Q: What surface does this binder cover? The target is the DUF7673 domain-containing protein from Marinobacter, perhaps one domain of it, and the binder is a nanobody. Both sequences are numbered straight along the chain.
Target sequence: MAARLAAQRMFIETELPVIRQRGQAALFRLLPVALSDTGQSSVVARFLLGLYNGKRFPMDMTELRRLDRALLVDCLAVLEMDHQPEMEIHLYVENGGTLFEELADRFQ
Starting nanobody: DVQLVESGGGLVQAGGSLRVSCAASGRTYLINALGWFRQAPGKEREFVAAITTVYKDTYYADSVKGRFTISRDSAKNTVYLQMNSLKPEDTAVYYCAAIVLKPDVDFSDESEYDYWGQGTQVTVSS

The two are predicted to dock like this:
């Protein structure tokens, strides 16, 4: 019990802030890709939409095989951040609901 | 496509105060940060201040720290620069600029900024 509480406190104090910083940076790299018109844009958009609303936007995880490694690493960083989120994924952007609904209109 | 419109420039006495405003319109959800730059005649455009949209972190050039305050009214999509203790060397055209969705930004680097306003003249008389 005491060892688990100490490990949990160390994770919260040292690792979680780093995970959140990396995830936010990755999200800000992914969003311009999702908004662009490249062959990887649709995969990134569907990944982010899946985090936004998984019922409306189910994700075929094998689509991630189509991403360049750098984009895949960014998706994994966002996913790790979203595992213990501060807020919903769209709230990292001011008026992010509007942005994500634009993505939805584009990639339905 | 984001549009930025500055206002509030004018003539002010040294030691005085002035507030300039920048209204953002269009696809404002693209904006991650807003900043102010200024350009005096014959000089390079220089960074003044910036503010981020979600976390509202602020950044200032050393030459304006303690005198200028950047703030934002998200409901109006407007950023303000309150300029106090003005000096003649603050005379310049002040430009509003916006950074869209990108990480690891150097807020003092004008090449980071994707959208620019037309500028508003601030003149500080001695």
């Amino acid at each position: 019990m005491a060892a688990r509480l100490a490990a949990q406190r160390m994770f919260i104090e040292t690792e979680l802030p780093v995970i959140r910083q990396r995830g936010q940076a990755a999200l800000f790299r992914l969003l311009p890709v999702a908004l662009s018109d490249t062959g990887q844009s649709s995969v990134v958009a569907r990944f982010l939409l899946g985090l936004y609303n998984g019922k409306r936007f189910p994700m075929d995880m094998t689509e991630l095989r189509r991403l360049d490694r750098a984009l895949l690493v960014d998706c994994l960083a966002v996913l790790e951040m979203d595992h213990q989120p501060e807020m919903e994924i769209h709230l990292y952007v001011e008026n992010g609901g509007t942005l994500f609904e634009e993505l939805a209109d584009r990639f339905q | 496509d984001v549009q930025l419109v500055e206002s509030g420039g004018g003539l002010v006495q040294a030691g005085g105060s002035l507030r300039v405003s920048c209204a953002a319109s269009g696809r404002t959800y693209l904006i991650n940060a807003l900043g102010w730059f200024r350009q005096a005649p014959g000089k390079e455009r220089e960074f003044v201040a910036a503010i981020t949209t979600v976390y509202k972190d602020t950044y200032y050039a050393d030459s304006v720290k303690g005198r200028f305050t950047i703030s934002r009214d998200s409901a109006k999509n407007t950023v303000y620069l309150q300029m106090n203790s003005l000096k003649p060397e603050d005379t310049a055209v002040y430009y509003c600029a916006a950074i869209v969705l990108k990480p690891d930004v150097d807020f003092s680097d004008e090449s980071e900024y994707d959208y620019w306003g037309q500028g508003t003249q601030v003149t500080v008389s001695s």

A: It covers a patch of helices with a loop at the edge. Target residues A25, F28, L31 and L99 give it a greasy character, while E86, E94 and E102 add negative charge. In CDR1, the binder's Y29 packs around N95, T98 and L99 and hydrogen-bonds to E102, R27 forms a salt bridge with E102, and N32 sits on F28. In CDR2, Y55 hydrogen-bonds to Q24 and E86 and packs on M87. In CDR3, L101 and P103 cover F28 and its neighbors. Structures and binding effects alike are computed estimates, and no experiment has tested them.

Q: Trial 1 is K102→L, in CDR3. How does it compare with the baseline, here the starting design?

A: It ranks worse, so the baseline stays. The binder's K102 only grazes the target's F28, and the leucine variant has no reliable modelled pose to compare. The swap removes a positive charge, which may matter near such an acidic surface, though the contacts show no partner for it.

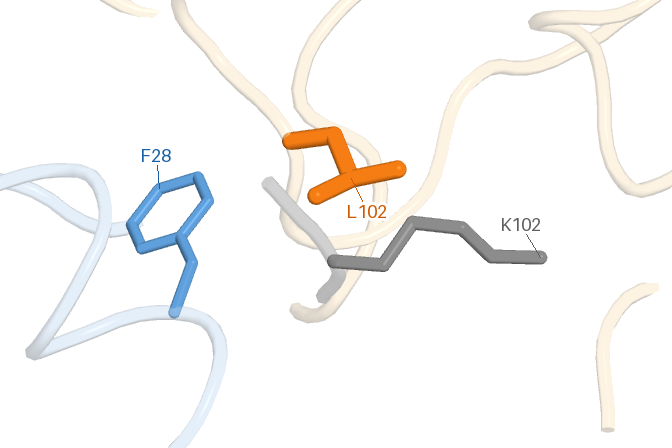
Close-up of K102→L, with the old side chain in gray, the new one in orange and the target's F28 in blue. Only one of the repeated predictions is pictured each time, with dashes for its possible hydrogen bonds; the description keeps to bonds found in a majority of the models.

Q: Trial 2 moves to CDR2 with Y55→W. What does the larger ring do?

A: It is predicted to be tolerated, ranking about level with the baseline, which is kept. Y55 hydrogen-bonds to the target's Q24 and E86 and packs on M87. W55 keeps the Q24 bond and the M87 packing but loses the bond to E86. Probably the swap is harmless because tryptophan is also a large aromatic residue that can hydrogen-bond.

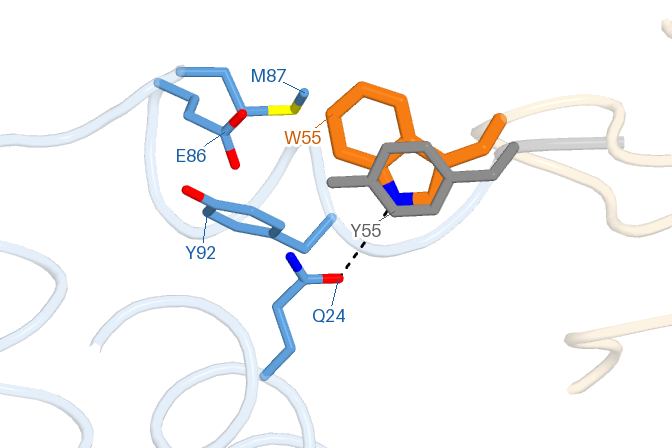
Close-up of Y55→W beside target residues Q24, E86, M87 and Y92.

Q: Trial 3 is D57→N, also in CDR2. Does losing that negative charge matter?

A: Hardly: the swap is predicted to be harmless, level with the baseline, and is not carried forward. Neither D57 nor N57 makes a steady contact with the target, so the charge probably has little to act on here.

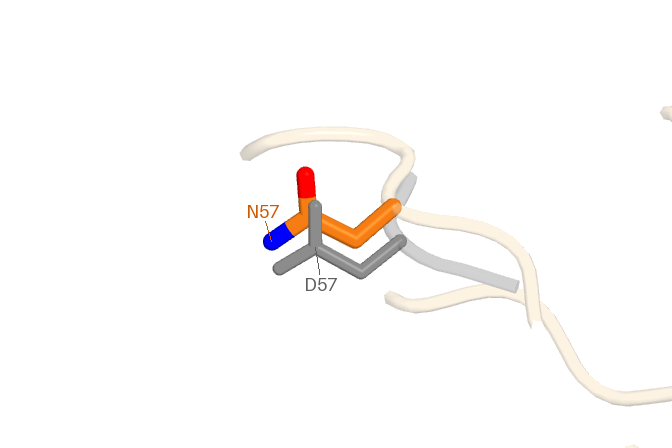
Close-up of D57→N, with no target residue close enough to be drawn.

Q: Trial 4 returns to the tyrosine with Y55→N. Can a small polar side chain stand in?

A: It scores below the baseline, which remains in place. Y55 holds Q24 and E86 by hydrogen bonds and rests on M87; for N55 the model offers no dependable placement. Asparagine can still hydrogen-bond, so the likelier loss is the bulk and the aromatic ring.

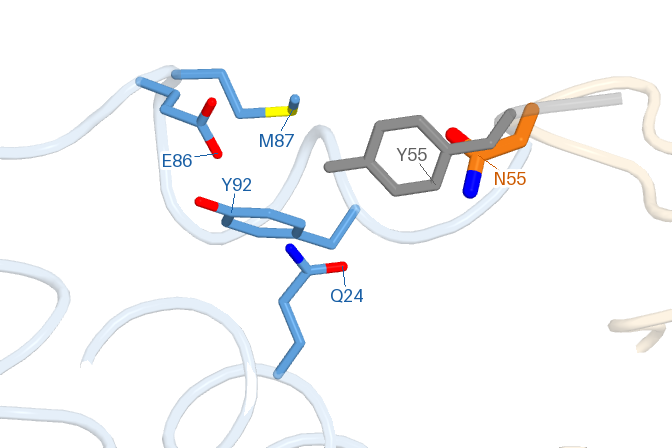
Close-up of Y55→N beside target residues Q24, E86, M87 and Y92.

Q: Trial 5 is K102→F. Does an aromatic residue suit the CDR3 position next to F28?

A: No, it is predicted to be harmful, and the baseline holds. K102 merely skims F28, and F102 has no pose firm enough to read. Like leucine before it, phenylalanine is greasy and uncharged, so the lysine's charge may be worth keeping, although its contacts don't show why.

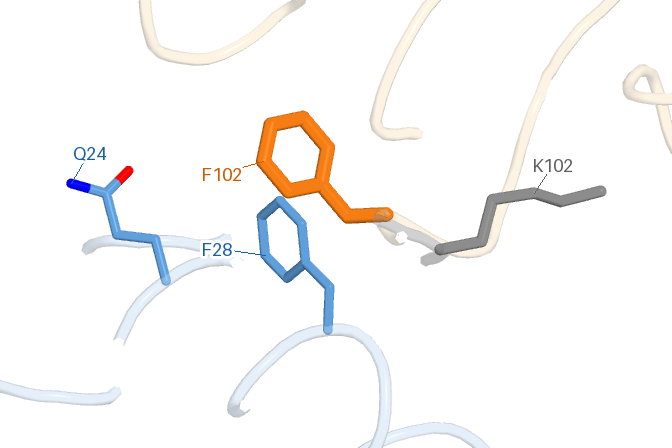
Close-up of K102→F, laid onto the earlier design's pose, with target residues Q24 and F28.

Q: Trial 6 pairs two CDR2 swaps, T53→S and Y55→F. What happens when both are trimmed?

A: The pair ranks worse and is dropped. T53 packs on the target's E94, while Y55 bonds to Q24 and E86 and packs on M87. No trusted pose shows what replaces those contacts. Phenylalanine cannot make the tyrosine's side-chain hydrogen bonds, which may contribute, but the trial cannot separate the two swaps.

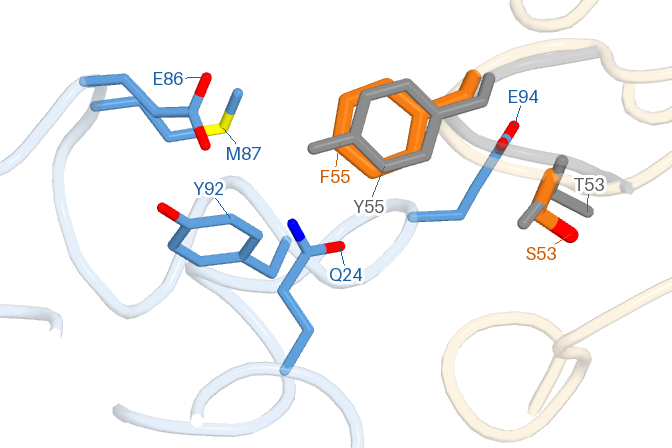
Close-up of T53→S and Y55→F beside target residues Q24, E86, M87, Y92 and E94.

Q: Trial 7 turns to CDR1 with Y29→L. Is a greasy side chain enough there?

A: It is predicted to be damaging, so the baseline is unchanged. Y29 packs on the target's N95, T98, L99 and E102 and also hydrogen-bonds to E102. The model does not settle where L29 goes. Leucine has neither the ring nor any polar group to bond with E102, a plausible reason for the drop.

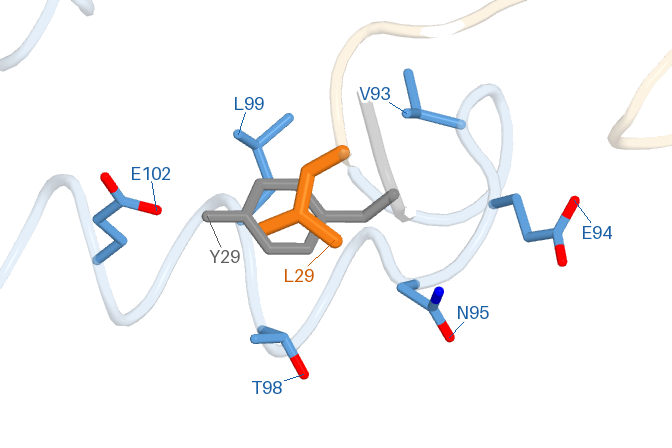
Close-up of Y29→L beside target residues V93, E94, N95, T98, L99 and E102.

Q: Trial 8 combines N32→I in CDR1 with P103→F in CDR3. Does more greasy bulk help around F28?

A: The modelled interaction gets weaker, and neither swap is kept. N32 packs on F28, and P103 packs on A25, F28 and R29; the double variant has no pose that can be relied on. The larger side chains may fit poorly, but which one does the harm is unknown.

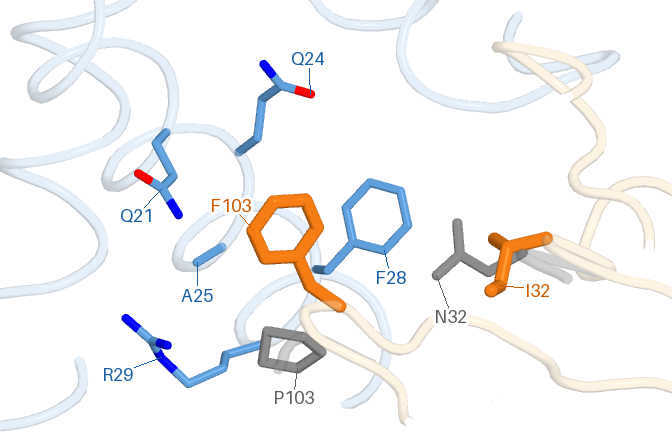
Close-up of N32→I and P103→F beside target residues Q21, Q24, A25, F28 and R29.

Q: Trial 9 also changes position 32, pairing N32→P with V100→A in CDR3. What is the effect?

A: The pair is predicted to be strongly advantageous, ranking far better, and both swaps enter the new baseline. P32 still packs on the target's F28, and position 100 has no steady contact before or after. Elsewhere, Y55 gains packing on E86 while L101 loses V93. These small shifts don't explain so large a gain, and the credit cannot be divided between the swaps.

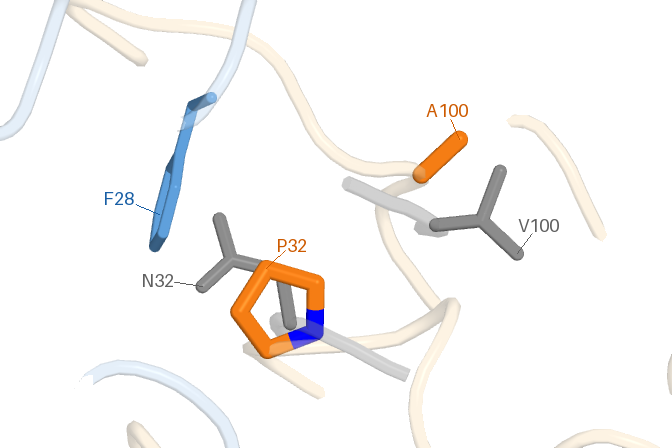
Close-up of N32→P and V100→A beside the target's F28.

Q: Trial 10 repeats Y55→W on this new baseline. Is the result different?

A: No, it again ranks about the same, and tyrosine stays. In this baseline Y55 hydrogen-bonds to E86 and packs on E86 and M87. W55 bonds to Q24 instead, keeps the packing and adds Y92. One set of contacts seems to make up for the other, as expected for two large aromatic residues.

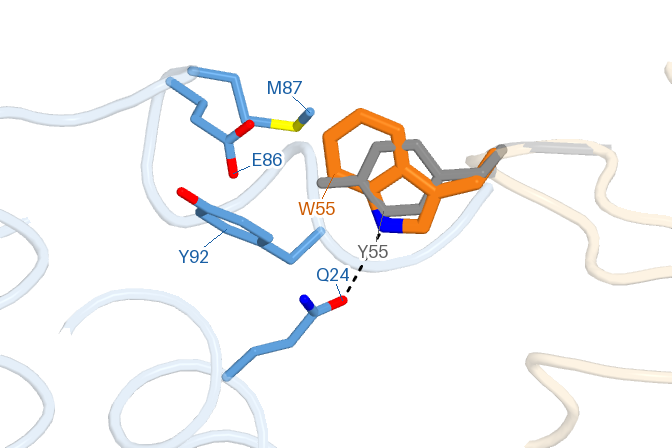
Close-up of Y55→W in the new baseline, beside target residues Q24, E86, M87 and Y92.

Q: Trial 11 joins Y55→A with P103→F. How does that pair fare?

A: It ranks far worse and is not adopted. Y55 loses its entire ring, and with it the means to bond to E86 or cover M87. P103, which packs on A25 and R29, becomes much bulkier. With no sound pose for the variant, the blame cannot be split, though alanine's small size is one likely cause.

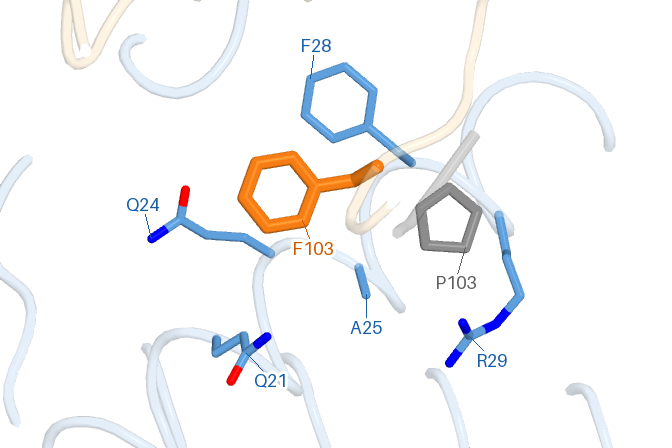
Close-up of P103→F beside target residues Q21, Q24, A25, F28 and R29.

Q: Trial 12 removes two positive charges, with R27→W in CDR1 and K102→A in CDR3. Can the binder spare them?

A: The pair is predicted to be severely harmful, and the baseline stands. R27 forms a salt bridge with the target's E102, though it also sits near the like-charged R106; K102 just brushes F28. The variant's own contacts can't be read with confidence. Losing positive charge beside an acidic residue is a reasonable suspect, but the swaps are not separated.

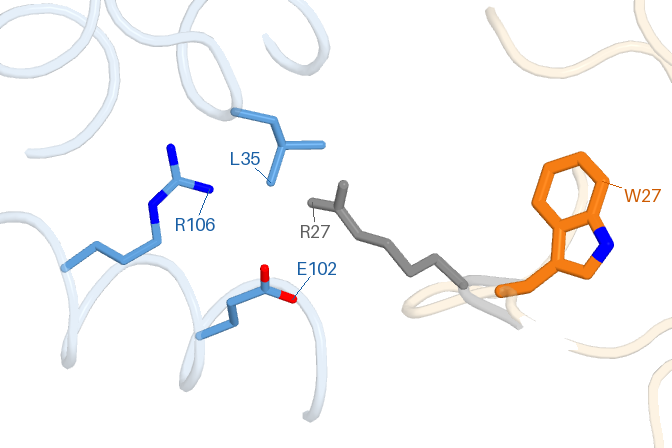
Close-up of R27→W, laid onto the earlier design's pose, with target residues L35, E102 and R106.

Q: Trial 13 makes two neighboring CDR3 swaps, P103→N and D104→E. Are these milder changes accepted?

A: No, together they score far below the baseline and are discarded. P103 packs on A25 and R29, and D104 only touches the edge of Q21. The modelled pose is too uncertain to show what changes. D104→E keeps the negative charge, so replacing the compact, nonpolar proline may matter more, but that remains a guess.

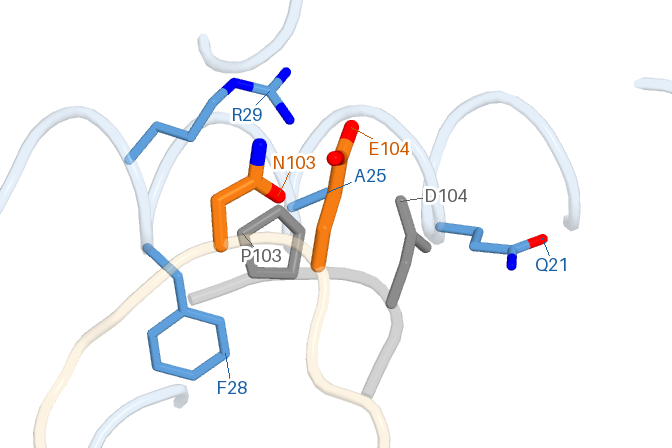
Close-up of P103→N and D104→E beside target residues Q21, A25, F28 and R29.

Q: Trial 14 is L101→W, at the center of the CDR3 contact. Does a bigger greasy side chain grip better?

A: It ranks far worse, and leucine is retained. L101 packs on the target's F28, L31 and P32. W101 keeps F28 but trades the other two for Q21, Q24 and A25. Meanwhile Y55 loses its packing on E86 and P103 loses A25. The larger side chain probably disturbs its neighbors' fit.

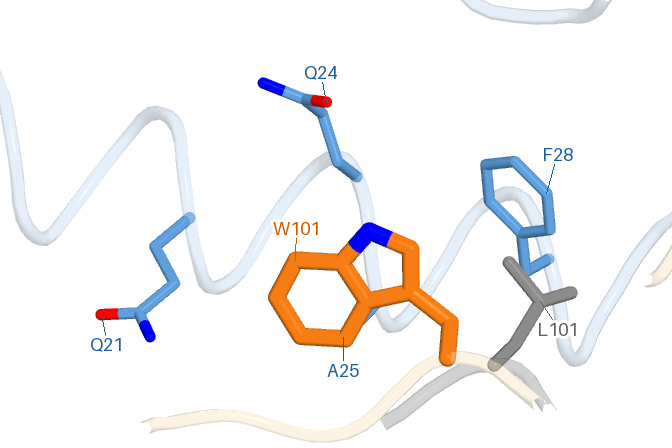
Close-up of L101→W, with the old binder laid onto the new pose, beside target residues Q21, Q24, A25 and F28.

Q: Trial 15 revisits CDR1 with P32→Q, in the binder. Does the proline need to stay?

A: It does not: glutamine ranks better and joins V100→A in the new baseline. Q32 still packs on F28, while L101 exchanges the target's own P32 for V93. Glutamine's longer, polar side chain may suit this spot, but the contacts change too little to prove it.

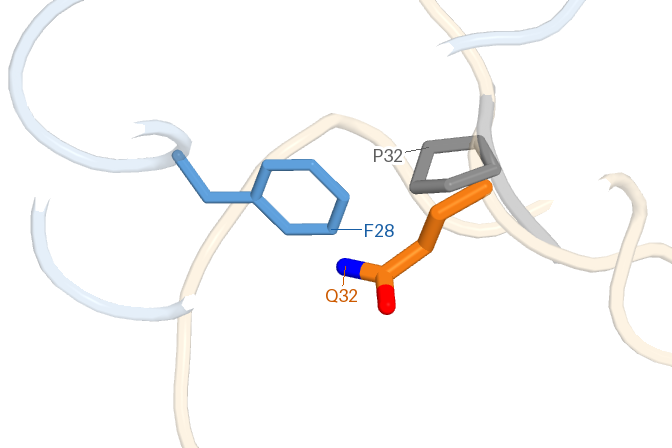
Close-up of P32→Q beside the target's F28.

Q: Trial 16 pairs Q32→N with Y55→K. Could a lysine exploit the acidic E86?

A: Apparently not, as the pair is predicted to be highly damaging and the baseline is kept. N32 is shorter and only grazes F28, where Q32 packs. Y55 bonds to E86 and packs on E86 and M87, but K55 settles on nothing. Opposite charge alone seems not to replace the aromatic ring, though both swaps may contribute.

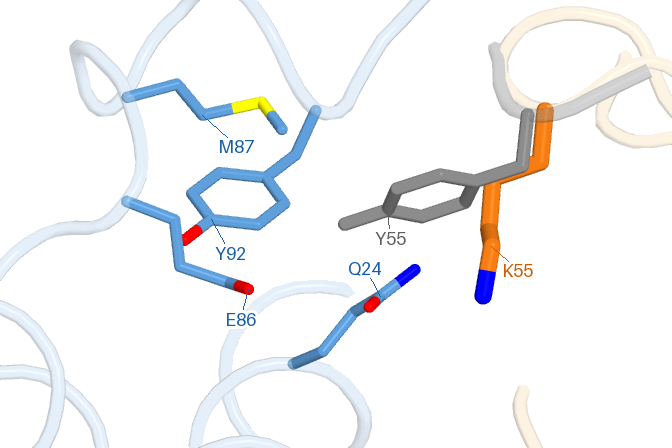
Close-up of Y55→K beside target residues Q24, E86, M87 and Y92.

Q: Trial 17 is Y29→Q. Is a polar side chain that can reach E102 sufficient?

A: It is not; the modelled interaction gets much weaker, and Y29 stays. Q29 keeps the hydrogen bond to E102 and the packing on N95 and L99, but loses the packing on T98 and E102. Since that bond survives, the missing aromatic surface is the likelier cause.

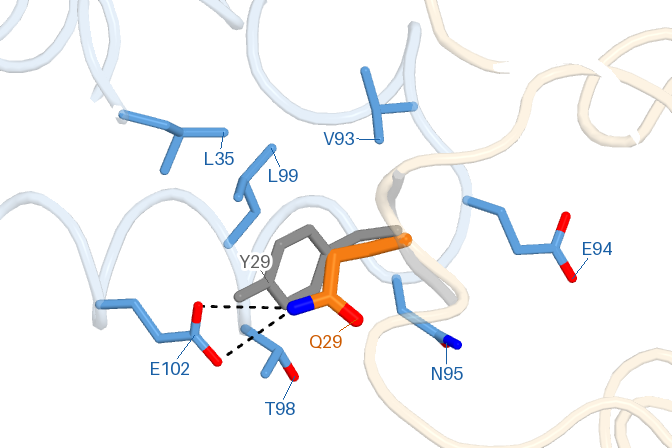
Close-up of Y29→Q beside target residues L35, V93, E94, N95, T98, L99 and E102.

Q: Trial 18 combines L30→D in CDR1 with Y55→H in CDR2. What do they do together?

A: They rank far worse, leaving the baseline as it is. L30 lightly touches the target's L35, and Y55 bonds to E86 and packs on E86 and M87. No convincing pose reveals the new contacts. A charged aspartate suits a greasy neighbor poorly, and histidine's ring is smaller than tyrosine's, but either swap could be responsible.

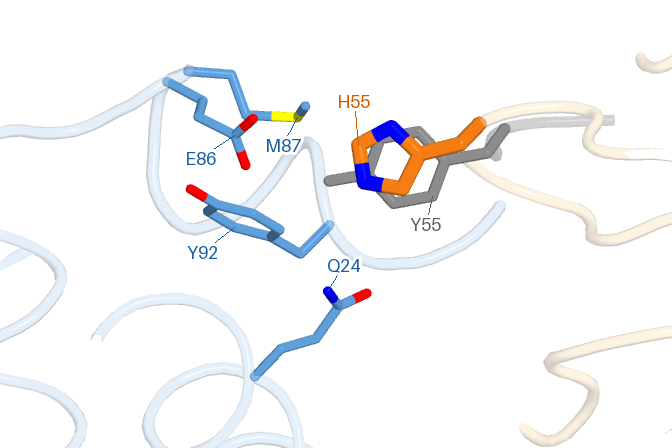
Close-up of Y55→H beside target residues Q24, E86, M87 and Y92.

Q: Which design is the overall best?

A: It is the baseline set by P32→Q in trial 15. Relative to the start it carries N32→Q and V100→A, and it is predicted to bind far better.
Final nanobody: DVQLVESGGGLVQAGGSLRVSCAASGRTYLIQALGWFRQAPGKEREFVAAITTVYKDTYYADSVKGRFTISRDSAKNTVYLQMNSLKPEDTAVYYCAAIALKPDVDFSDESEYDYWGQGTQVTVSS

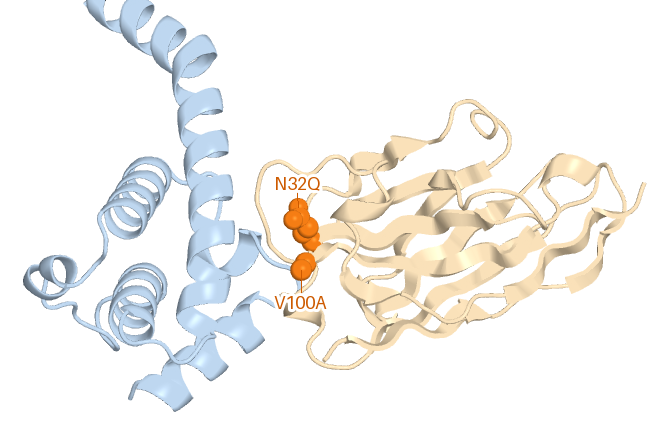
The whole final complex, with the target in pale blue, the binder in pale orange and the side chains that differ from the start as orange spheres.

Q: What, then, does this target want from a binder?

A: The predictions favor a large aromatic residue at 29 and 55. Tyrosine at 29 covers N95, T98 and L99 and bonds to E102; leucine and glutamine each fall short alone. At 55, tyrosine and tryptophan are interchangeable beside E86 and M87. Asparagine fails alone, while alanine, lysine, histidine and phenylalanine fail only in pairs, so their share is less certain.

Around F28, the predictions favor leucine at 101 over bulky tryptophan, and glutamine at 32 over proline. Proline at 103 looks worth keeping, though every swap there came with another. Lysine at 102 is also best left alone: leucine and phenylalanine both rank worse, for reasons the contacts don't show. Alanine at 100 belongs to the best design, but its own effect is unknown.

Positive charge suits the acidic edge, where R72 pairs with E94. R27 is less clear: it was swapped only alongside K102, and in the final model it no longer bridges to E102 yet still sits near R106. Position 57, away from the target, tolerates losing its charge. Above all, avoid shrinking the aromatic anchors or crowding CDR3 with bulk.